Nanobody variants against a cupin type-2 domain-containing protein

The target is a cupin type-2 domain-containing protein: MRIDFNQIQEMTMPCLHGGPGEMSARFFGGEGGKLISCRIHPGGGIGLHSHPTSDDVNFVLLGTGLAVCDGQEESLEPGVCHICKKGSEHSIQNTGEGDLVLLTVVVEREDGREKDT

The starting nanobody, numbered sequentially along its chain: QVQLVESGGGMVQPGGSLRLSCAASGFTFYRYFMAWVRRAPGKGPEWVSTIMDDGMLYYYADSVKGRFTISRDNAKNTLYLQMNSLKPEDTALYYCARVTYIMKYKVELLVDYWGQGTQVTVSS

This is the structural model for those sequences.
């Protein structure tokens, strides 16, 4: 399977999970999880949320930020991979003056064992 | 095999309301993005709305924004479209679609499965 993210429409939206500011993202989803290419704009952040069935793997490509995962602060800079494991909660804040650019892989880990509610 | 079965279409007067349903089977419904696409007589396919797998994000074409509401019930494997304030230009065959992208402007999305459609006719 070949996925060309250049052919996926970028969508600008309020940051997910009630976070401040705006983000722009390209989404691809299917059986095994999601692929997300996103830019969190200055002042933006993804709000606190949990991952009951999946790991949320975030590669930082550009910018600076802060994740809070299960109450622990994690600095974000290019080359860092932030992982919110299944059953954990996290938020991600852009702390820089430019975009915080992430490549995100959401990996589904439960085969129908636990439902999202 | 993947099946998408639309229902709830019919004939209504302008200003009326309809609720479309799509029963999904043969796949893990809660892991997929879902969309409504319509085809008016003599027209190509038109994207109406998309909803993400968890239902937390949803998007509408400008032509239906504020009038239509997409929703899903992942426990019942069902996609919905509530259509209010219907206009004659909403007359079309409405398809339930399983999609892999979130697209705003292109109906030639990578739709991997379609239903058979349900007819909506709005006439005075």
């Amino acid at each position: 399977m070949r996925i060309d993210f250049n052919q996926i429409q970028e969508m600008t939206m309020p940051c997910l999970h009630g976070g401040p500011g705006e983000m722009s993202a390209r989404f691809f989803g299917g059986e095994g999880g999601k692929l997300i290419s996103c830019r969190i704009h200055p002042g933006g952040g993804i709000g606190l949320h949990s991952h009951p069935t999946s790991d949320d793997v975030n590669f930082v490509l550009l910018g600076t930020g802060l994740a809070v995962c299960d109450g622990q602060e994690e600095s974000l800079e290019p080359g860092v991979c932030h992982i919110c494991k299944k059953g954990s909660e996290h938020s991600i804040q852009n702390t820089g003056e430019g975009d915080l650019v992430l490549l995100t892989v959401v990996v589904e880990r439960e085969d129908g064992r636990e439902k999202d509610t | 095999q993947v099946q998408l079965v639309e229902s709830g279409g019919g004939m209504v007067q302008p200003g009326g309301s309809l609720r479309l349903s799509c029963a999904a089977s043969g796949f893990t419904f809660y892991r997929y993005f879902m969309a409504w696409v319509r085809r008016a007589p003599g027209k190509g396919p038109e994207w109406v709305s998309t909803i993400m797998d968890d239902g937390m994000l949803y998007y509408y074409a400008d032509s239906v924004k504020g009038r239509f509401t997409i929703s899903r019930d992942n426990a019942k494997n069902t996609l919905y479209l509530q259509m209010n304030s219907l206009k004659p230009e909403d007359t079309a065959l409405y398809y339930c679609a399983r999609v892999t992208y979130i697209m705003k402007y292109k109906v030639e999305l990578l739709v991997d499965y379609w239903g058979q459609g349900t007819q909506v006719t709005v006439s005075s």

All structures and binding outcomes here are computed predictions, and none has been measured.

Round 1. Q: Binder Tyr30 in CDR1 grazes target Glu110, and binder Leu57 in CDR2 rests on target Leu16. What does p.Tyr30Arg + p.Leu57Val do? A: The modelled interaction gets stronger, and this variant becomes the template, the best design so far, on which further swaps are made. Arg30 forms a salt bridge with Glu110, Val57 only brushes Leu16, and binder Lys104 meets target Gln9. The charge pair may help, but neither swap is tested alone.

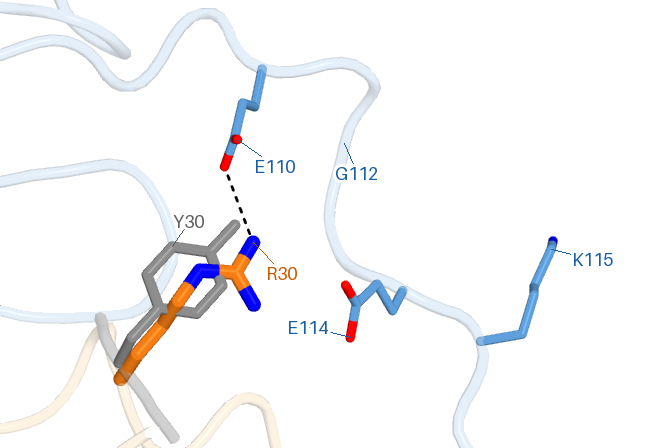
Binder p.Tyr30Arg near target Glu110, Glu114 and Lys115, with the old side chain gray, the new one orange and target residues blue. These views use one predicted model apiece and draw its polar contacts as dashes; the text follows the consensus of the predictions, so the two can differ.

Round 2. Q: In CDR3, binder Thr100 touches target Phe28 and shares a backbone hydrogen bond with target Gly29, while binder Met103 lies against target Gln7. What follows from p.Thr100Trp + p.Met103Leu? A: Predicted strength is about the same, so the template stays. Trp100 adds target Met1 and Gly30, and Leu103 bonds to the backbone of target Gln9, but binder Lys104 loses Gln9. Gains and losses may cancel.

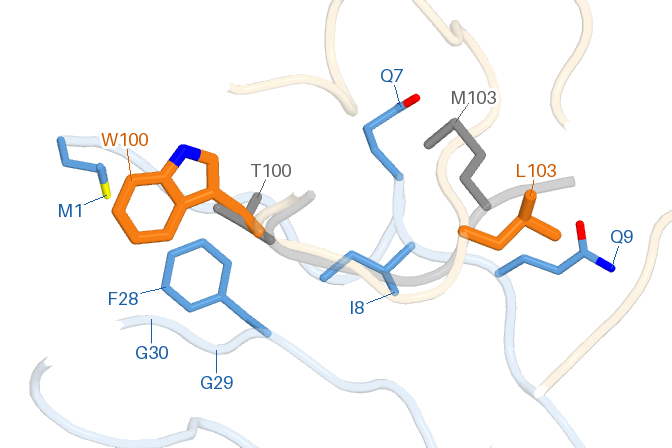
Binder p.Thr100Trp + p.Met103Leu with target Met1, Gln7 to Gln9 and Phe28 to Gly30.

Round 3. Q: Binder Phe33 in CDR1 nestles against target Phe27, Phe28, Gly29 and Lys34. How does p.Phe33Tyr fare? A: The modelled interaction gets weaker, and Phe33 stays. The variant cannot be placed reliably, so its contacts are unknown. An added hydroxyl may suit this largely nonpolar patch poorly.

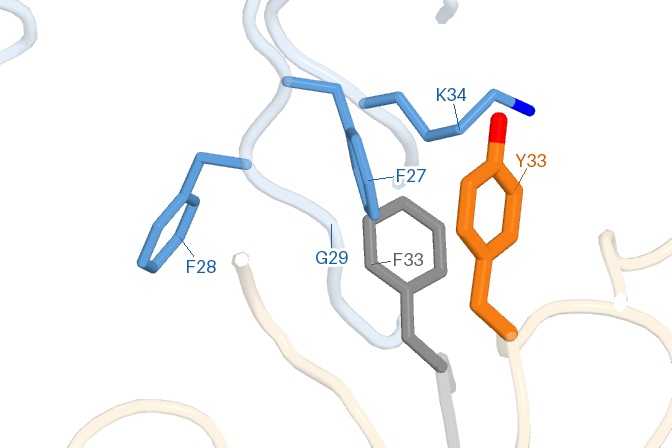
Binder p.Phe33Tyr with target Phe27, Phe28, Gly29 and Lys34.

Round 4. Q: Binder Met52 in CDR2 leans on target Phe27. What happens with p.Met52Arg? A: Predicted binding is far weaker, and the swap is dropped. No dependable pose emerges, though burying a charge against this hydrophobic surface is plausibly costly.

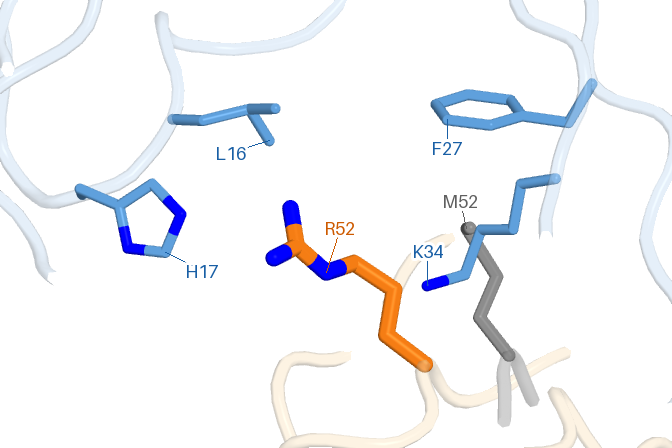
Binder p.Met52Arg with target Leu16, His17, Phe27 and Lys34.

Round 5. Q: Binder Met103 contacts target Gln7. What about p.Met103Pro? A: The modelled interaction strengthens, and Pro103 joins the template. Proline only skims target Gln7 and Gln9, but neighbouring binder Lys104 gains hydrogen bonds to the backbones of target Asn6 and Gln7, while nearing the like charge of target Arg26. Proline's restricted backbone may hold the loop in a shape that favors this pairing.

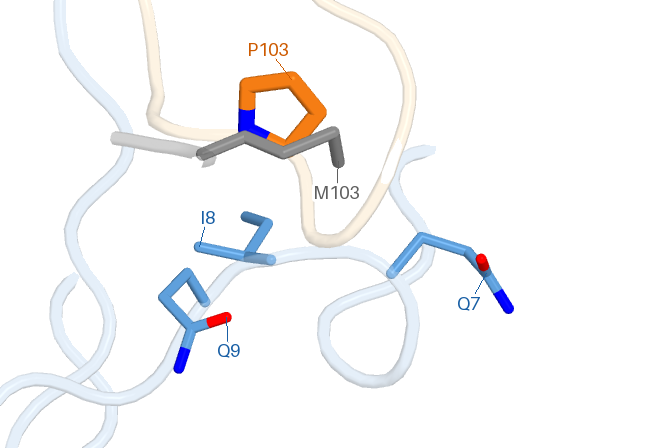
Binder p.Met103Pro with target Gln7, Ile8 and Gln9.

Round 6. Q: Binder Met52 touches target Phe27, and binder Thr100 touches target Phe28 and Gly29. Where does p.Met52Leu + p.Thr100Arg lead? A: To a far stronger modelled interaction, and a new template. Leu52 keeps Phe27, and Arg100 keeps Phe28 and the Gly29 backbone bond. Binder Tyr59 gains target Gln9, and binder Ile102 gains target Met11. Binder Lys104 leaves target Arg26, although hydrogen bonds to target Asn6 and Glu31 are lost. Better seating with less repulsion could explain the gain, which belongs to the pair.

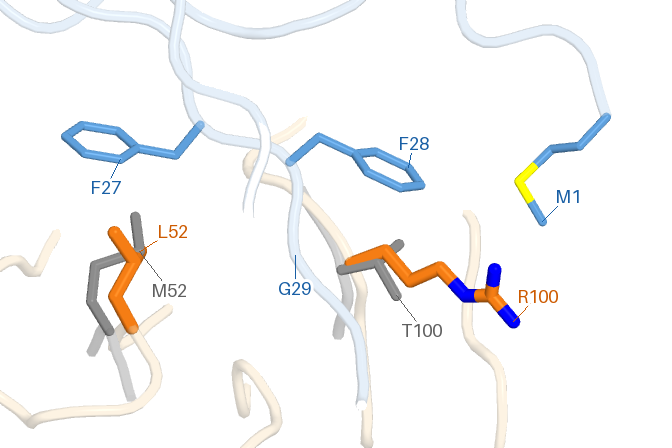
Binder p.Met52Leu + p.Thr100Arg with target Met1, Phe27, Phe28 and Gly29.

Round 7. Q: Binder Phe33 still spans target Phe27 to Gly29 and Lys34. What does p.Phe33Val do? A: It makes the modelled interaction much weaker and is set aside. There is no trustworthy pose, but valine is probably too short to cover what the ring covers.

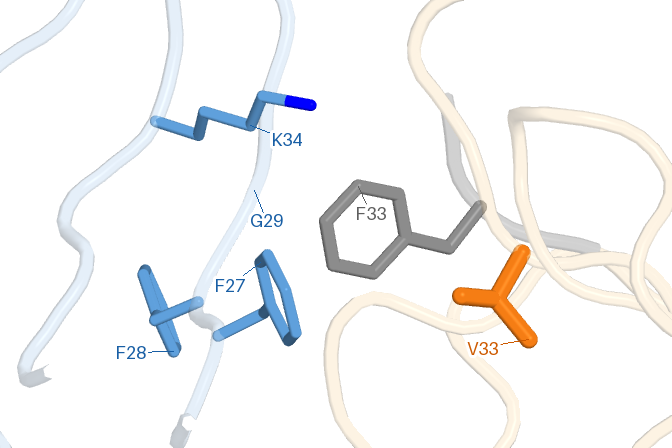
Binder p.Phe33Val with target Phe27, Phe28, Gly29 and Lys34.

Round 8. Q: Binder Leu52 sits on target Phe27. How does p.Leu52Phe compare? A: Computed binding is far weaker, so leucine remains. Phe52 still meets Phe27, but binder Phe33 loses target Phe28 and Gly29, and binder Val57 loses Phe27. The bulkier ring seems to displace its neighbours, at a cost that new hydrogen bonds to target Glu31 do not repay.

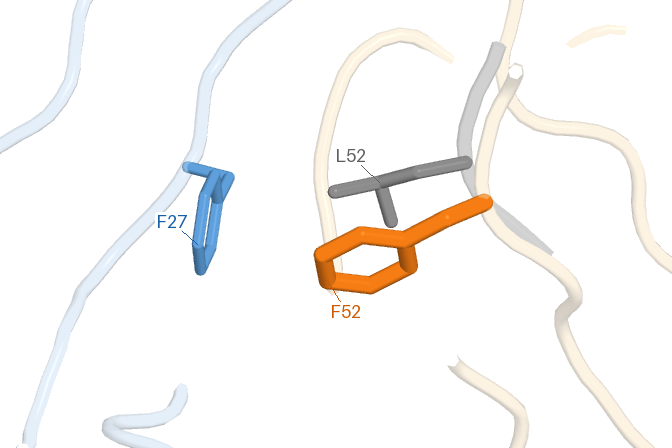
Binder p.Leu52Phe with target Phe27.

Round 9. Q: Binder Val57 touches target Met13 and Phe27, and binder Tyr101 in CDR3 touches target Ile8 and Phe28. What comes of p.Val57Gly + p.Tyr101Arg? A: The modelled interaction weakens sharply, and neither swap is kept. Gly57 only grazes target Met11 and Met13, while Arg101 retains both partners and binder Leu52 picks up Met11. Lost packing, a charge on a hydrophobic patch, or both could be responsible.

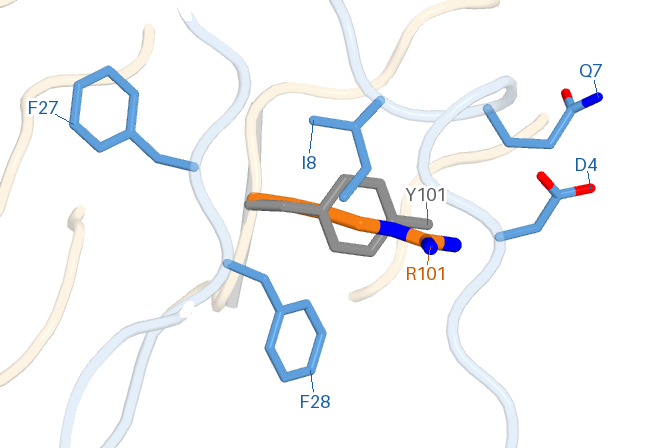
Binder p.Tyr101Arg with target Asp4, Gln7, Ile8, Phe27 and Phe28.

Round 10. Q: Binder Arg100 engages target Phe28 and Gly29, while binder Ile102 lies against target Gln9 and Met11, pairing backbones with Gln9. What of p.Arg100Phe + p.Ile102His? A: Predicted binding becomes far weaker, leaving the template unchanged. No reliable pose is available. Position 100 accepts a large ring in round 2, which casts some suspicion on the more polar His102, but that comparison involves a different template.

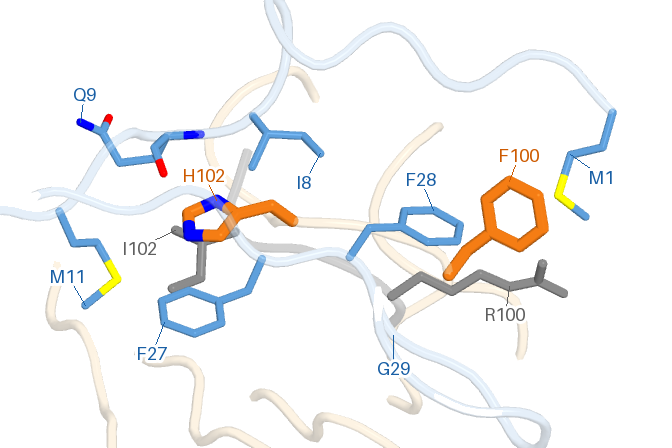
Binder p.Arg100Phe + p.Ile102His, overlaid on the template's pose, with target Gln9, Met11, Phe28 and Gly29.

Round 11. Q: Binder Phe33 covers target Phe27 to Gly29 and Lys34, and the binder's Glu108 in CDR3 brushes target Gln7. What does p.Phe33Gln + p.Glu108Leu bring? A: A much weaker modelled interaction, so both are discarded. Gln33 scarcely reaches Phe27, Leu108 has no lasting contact, and binder Val57 and Tyr59 lose some packing. Removal of the ring is the likelier cause, in keeping with round 7.

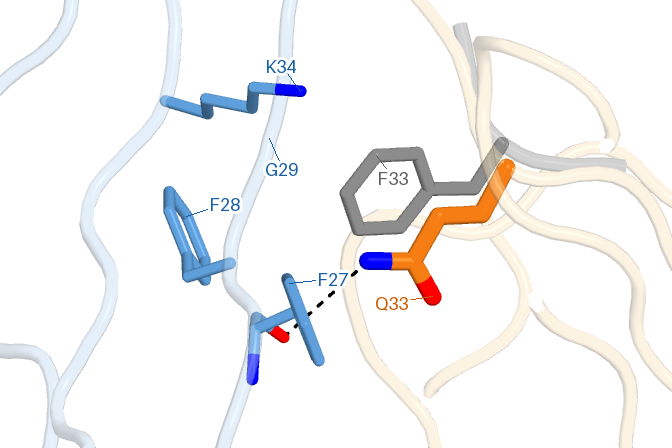
Binder p.Phe33Gln with target Phe27, Phe28, Gly29 and Lys34.

Round 12. Q: In this template, binder Arg30 has no stable target partner, and binder Pro103 skims target Gln7 and Gln9. How does p.Arg30Tyr + p.Pro103Asp turn out? A: The modelled interaction gets far weaker, and the template holds. Tyr30 also lacks a partner and Asp103 grazes Gln7, so contacts do not explain the drop. A looser loop or less favorable overall charge might.

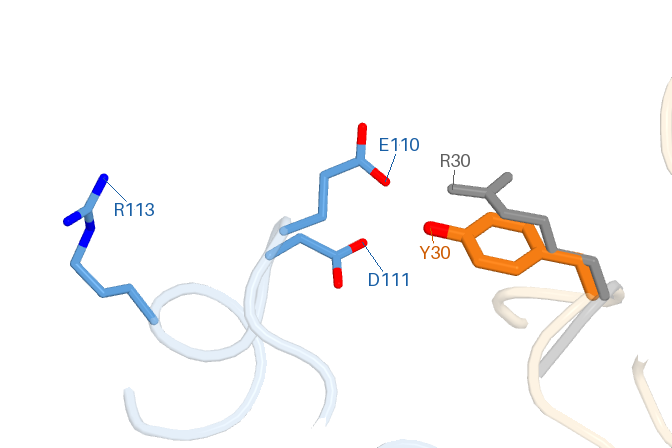
Binder p.Arg30Tyr with target Glu110, Asp111 and Arg113.

Round 13. Q: Binder Lys104 lies along target Gln7 and Ile8, pairing backbones with Gln7. What is the effect of p.Lys104Thr? A: Binding is predicted to be much weaker, and lysine stays. Thr104 makes no persistent contact, binder Ile102 loses target Met11, and binder Tyr32 loses target Gly30. A short, branched side chain probably cannot replace lysine's long stem and may unsettle the loop.

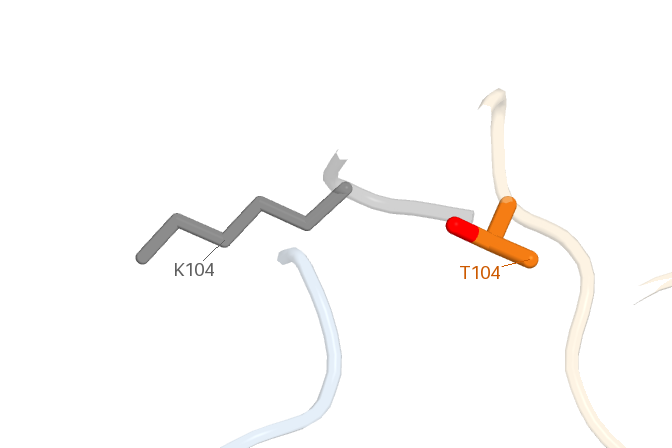
Binder p.Lys104Thr, with the template overlaid on the variant's pose and no target residue near enough to draw.

Round 14. Q: Binder Phe33 rests on target Phe27 to Gly29 and Lys34, while binder Met56 in CDR2 has no regular partner. What happens with p.Phe33Tyr + p.Met56Glu? A: The modelled interaction weakens, and the pair is dropped. Tyr33 keeps the same neighbours, and Glu56 hydrogen-bonds to target His17. These contacts do not account for the loss, though round 3 suggests that the hydroxyl carries a cost.

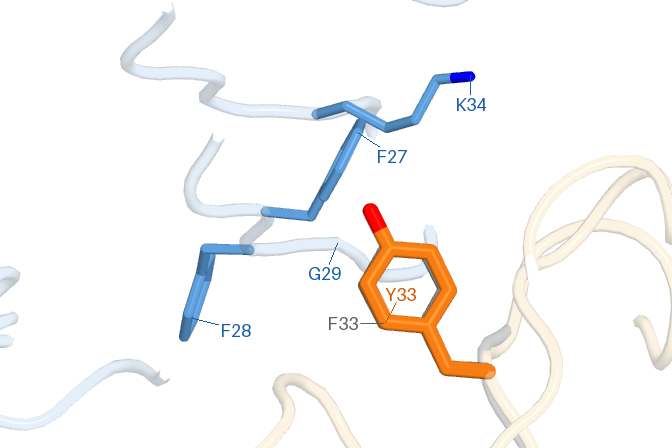
Binder p.Phe33Tyr with target Phe27, Phe28, Gly29 and Lys34.

Round 15. Q: Binder Tyr32 in CDR1 lies over target Gly30 and Glu31, hydrogen-bonding to the latter. What does p.Tyr32Lys change? A: Computed binding gets weaker, so tyrosine remains. Lys32 forms a salt bridge with Glu31, but the ring's packing is gone, and binder Asp53, Tyr59 and Ile102 lose some too. The charge pair apparently cannot make up for that fit.

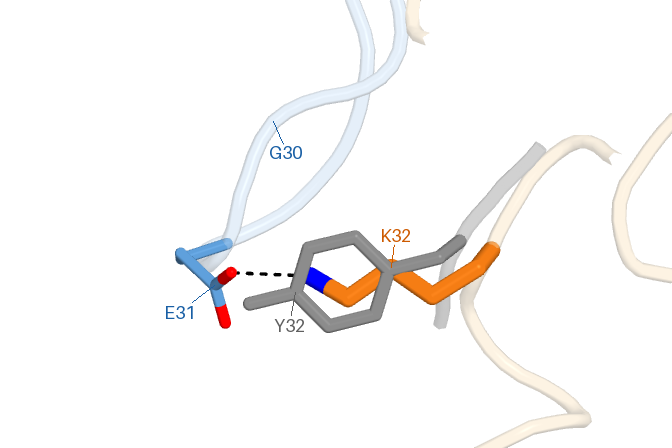
Binder p.Tyr32Lys with target Gly30 and Glu31.

Round 16. Q: Binder Tyr58 in CDR2 just reaches target Met11, and binder Leu110 in CDR3 has no consistent target contact. What follows from p.Tyr58Thr + p.Leu110Gly? A: The modelled interaction gets stronger, and both enter the template. Neither new residue holds a target contact, though binder Thr28 regains its hydrogen bond to target Glu31. The benefit may be indirect, perhaps through loop shape.

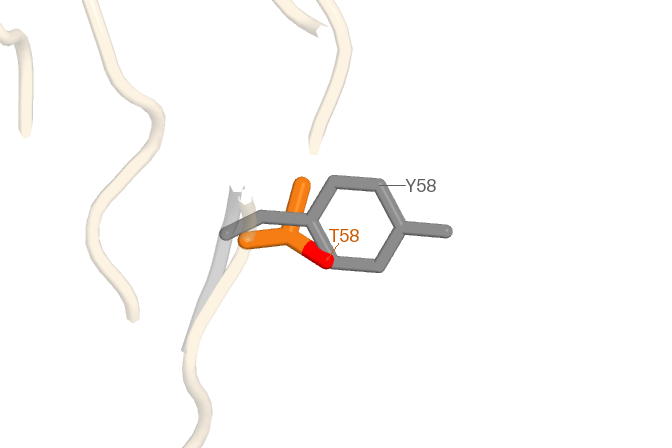
Binder p.Tyr58Thr, with no target residue near enough to draw.

Round 17. Q: Binder Tyr32 covers target Gly30 and Glu31, and binder Leu52 meets target Phe27. How does p.Tyr32Asn + p.Leu52Lys fare? A: Far weaker binding is predicted, and the template stands. The pose is too uncertain to read. Losing the ring and placing a charge beside Phe27 may both hurt, echoing rounds 15 and 4.

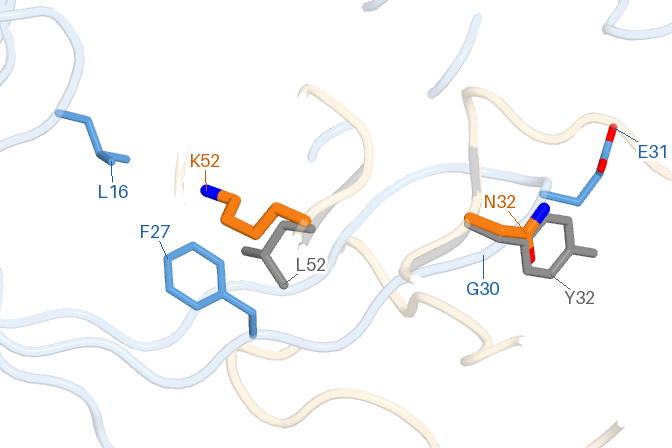
Binder p.Tyr32Asn + p.Leu52Lys, overlaid on the template's pose, with target Leu16, Phe27, Gly30 and Glu31.

Round 18. Q: Binder Thr28 in CDR1 hydrogen-bonds to target Glu31, and binder Val57 sits among target Met11, Met13 and Phe27. What does p.Thr28Arg + p.Val57Tyr do? A: The modelled interaction gets weaker, and neither is adopted. Arg28 touches target Glu31 and Asp116 and forms a salt bridge with target Glu110. Tyr57 bonds to the target backbone from Pro14 to Leu16 but leaves Met11 and Phe27. The new polar contacts may be worth less than the hydrophobic packing given up.

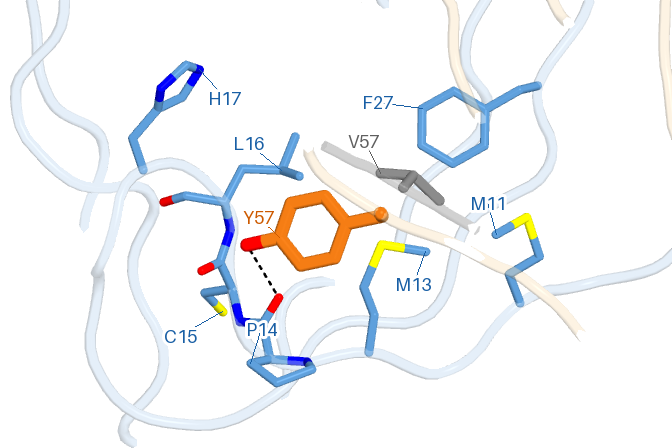
Binder p.Val57Tyr with target Met11, Met13 to His17 and Phe27.

The best design overall is the template from round 16. It carries p.Tyr30Arg + p.Met52Leu + p.Leu57Val + p.Tyr58Thr + p.Thr100Arg + p.Met103Pro + p.Leu110Gly, its interface is confidently predicted, and its modelled interaction is far stronger than that of the starting nanobody.

Its sequence: QVQLVESGGGMVQPGGSLRLSCAASGFTFRRYFMAWVRRAPGKGPEWVSTILDDGMVTYYADSVKGRFTISRDNAKNTLYLQMNSLKPEDTALYYCARVRYIPKYKVELGVDYWGQGTQVTVSS

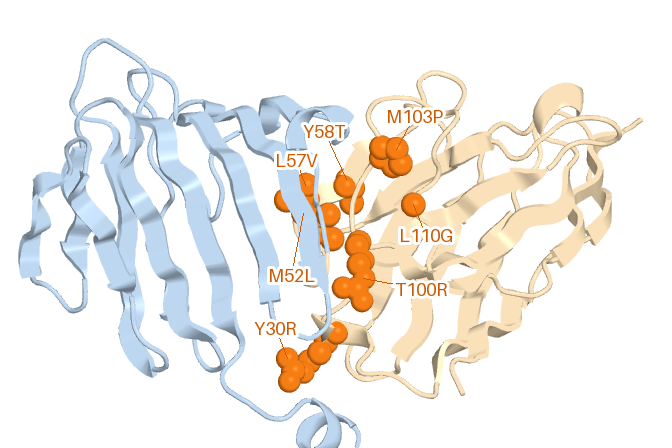
The whole final complex, with the target pale blue, the binder pale orange and side chains that differ from the start as orange spheres.

What, then, does this target want? The predictions favor a closely fitted hydrophobic centre over target Phe27 and Phe28. On the binder, that means phenylalanine at 33 and leucine at 52, with valine at 57 and tyrosine at 101 supported by paired swaps only. They also favor a CDR3 whose backbone pairs with target Gly29, Gln9 and Gln7 through binder Arg100, Ile102 and Lys104, probably steadied by Pro103. At the polar rim, binder Thr28, Arg31 and the Tyr32 ring surround target Glu31, while binder Arg31 also pairs with target Glu108 and binder Asp53 with target Lys34.

The predictions disfavor a smaller or more polar side chain at binder position 33, a positive charge or bulky ring at 52, loss of the ring at 32, and threonine in place of the long lysine at 104. Added hydrogen bonds and salt bridges are not expected to compensate for disturbed central packing.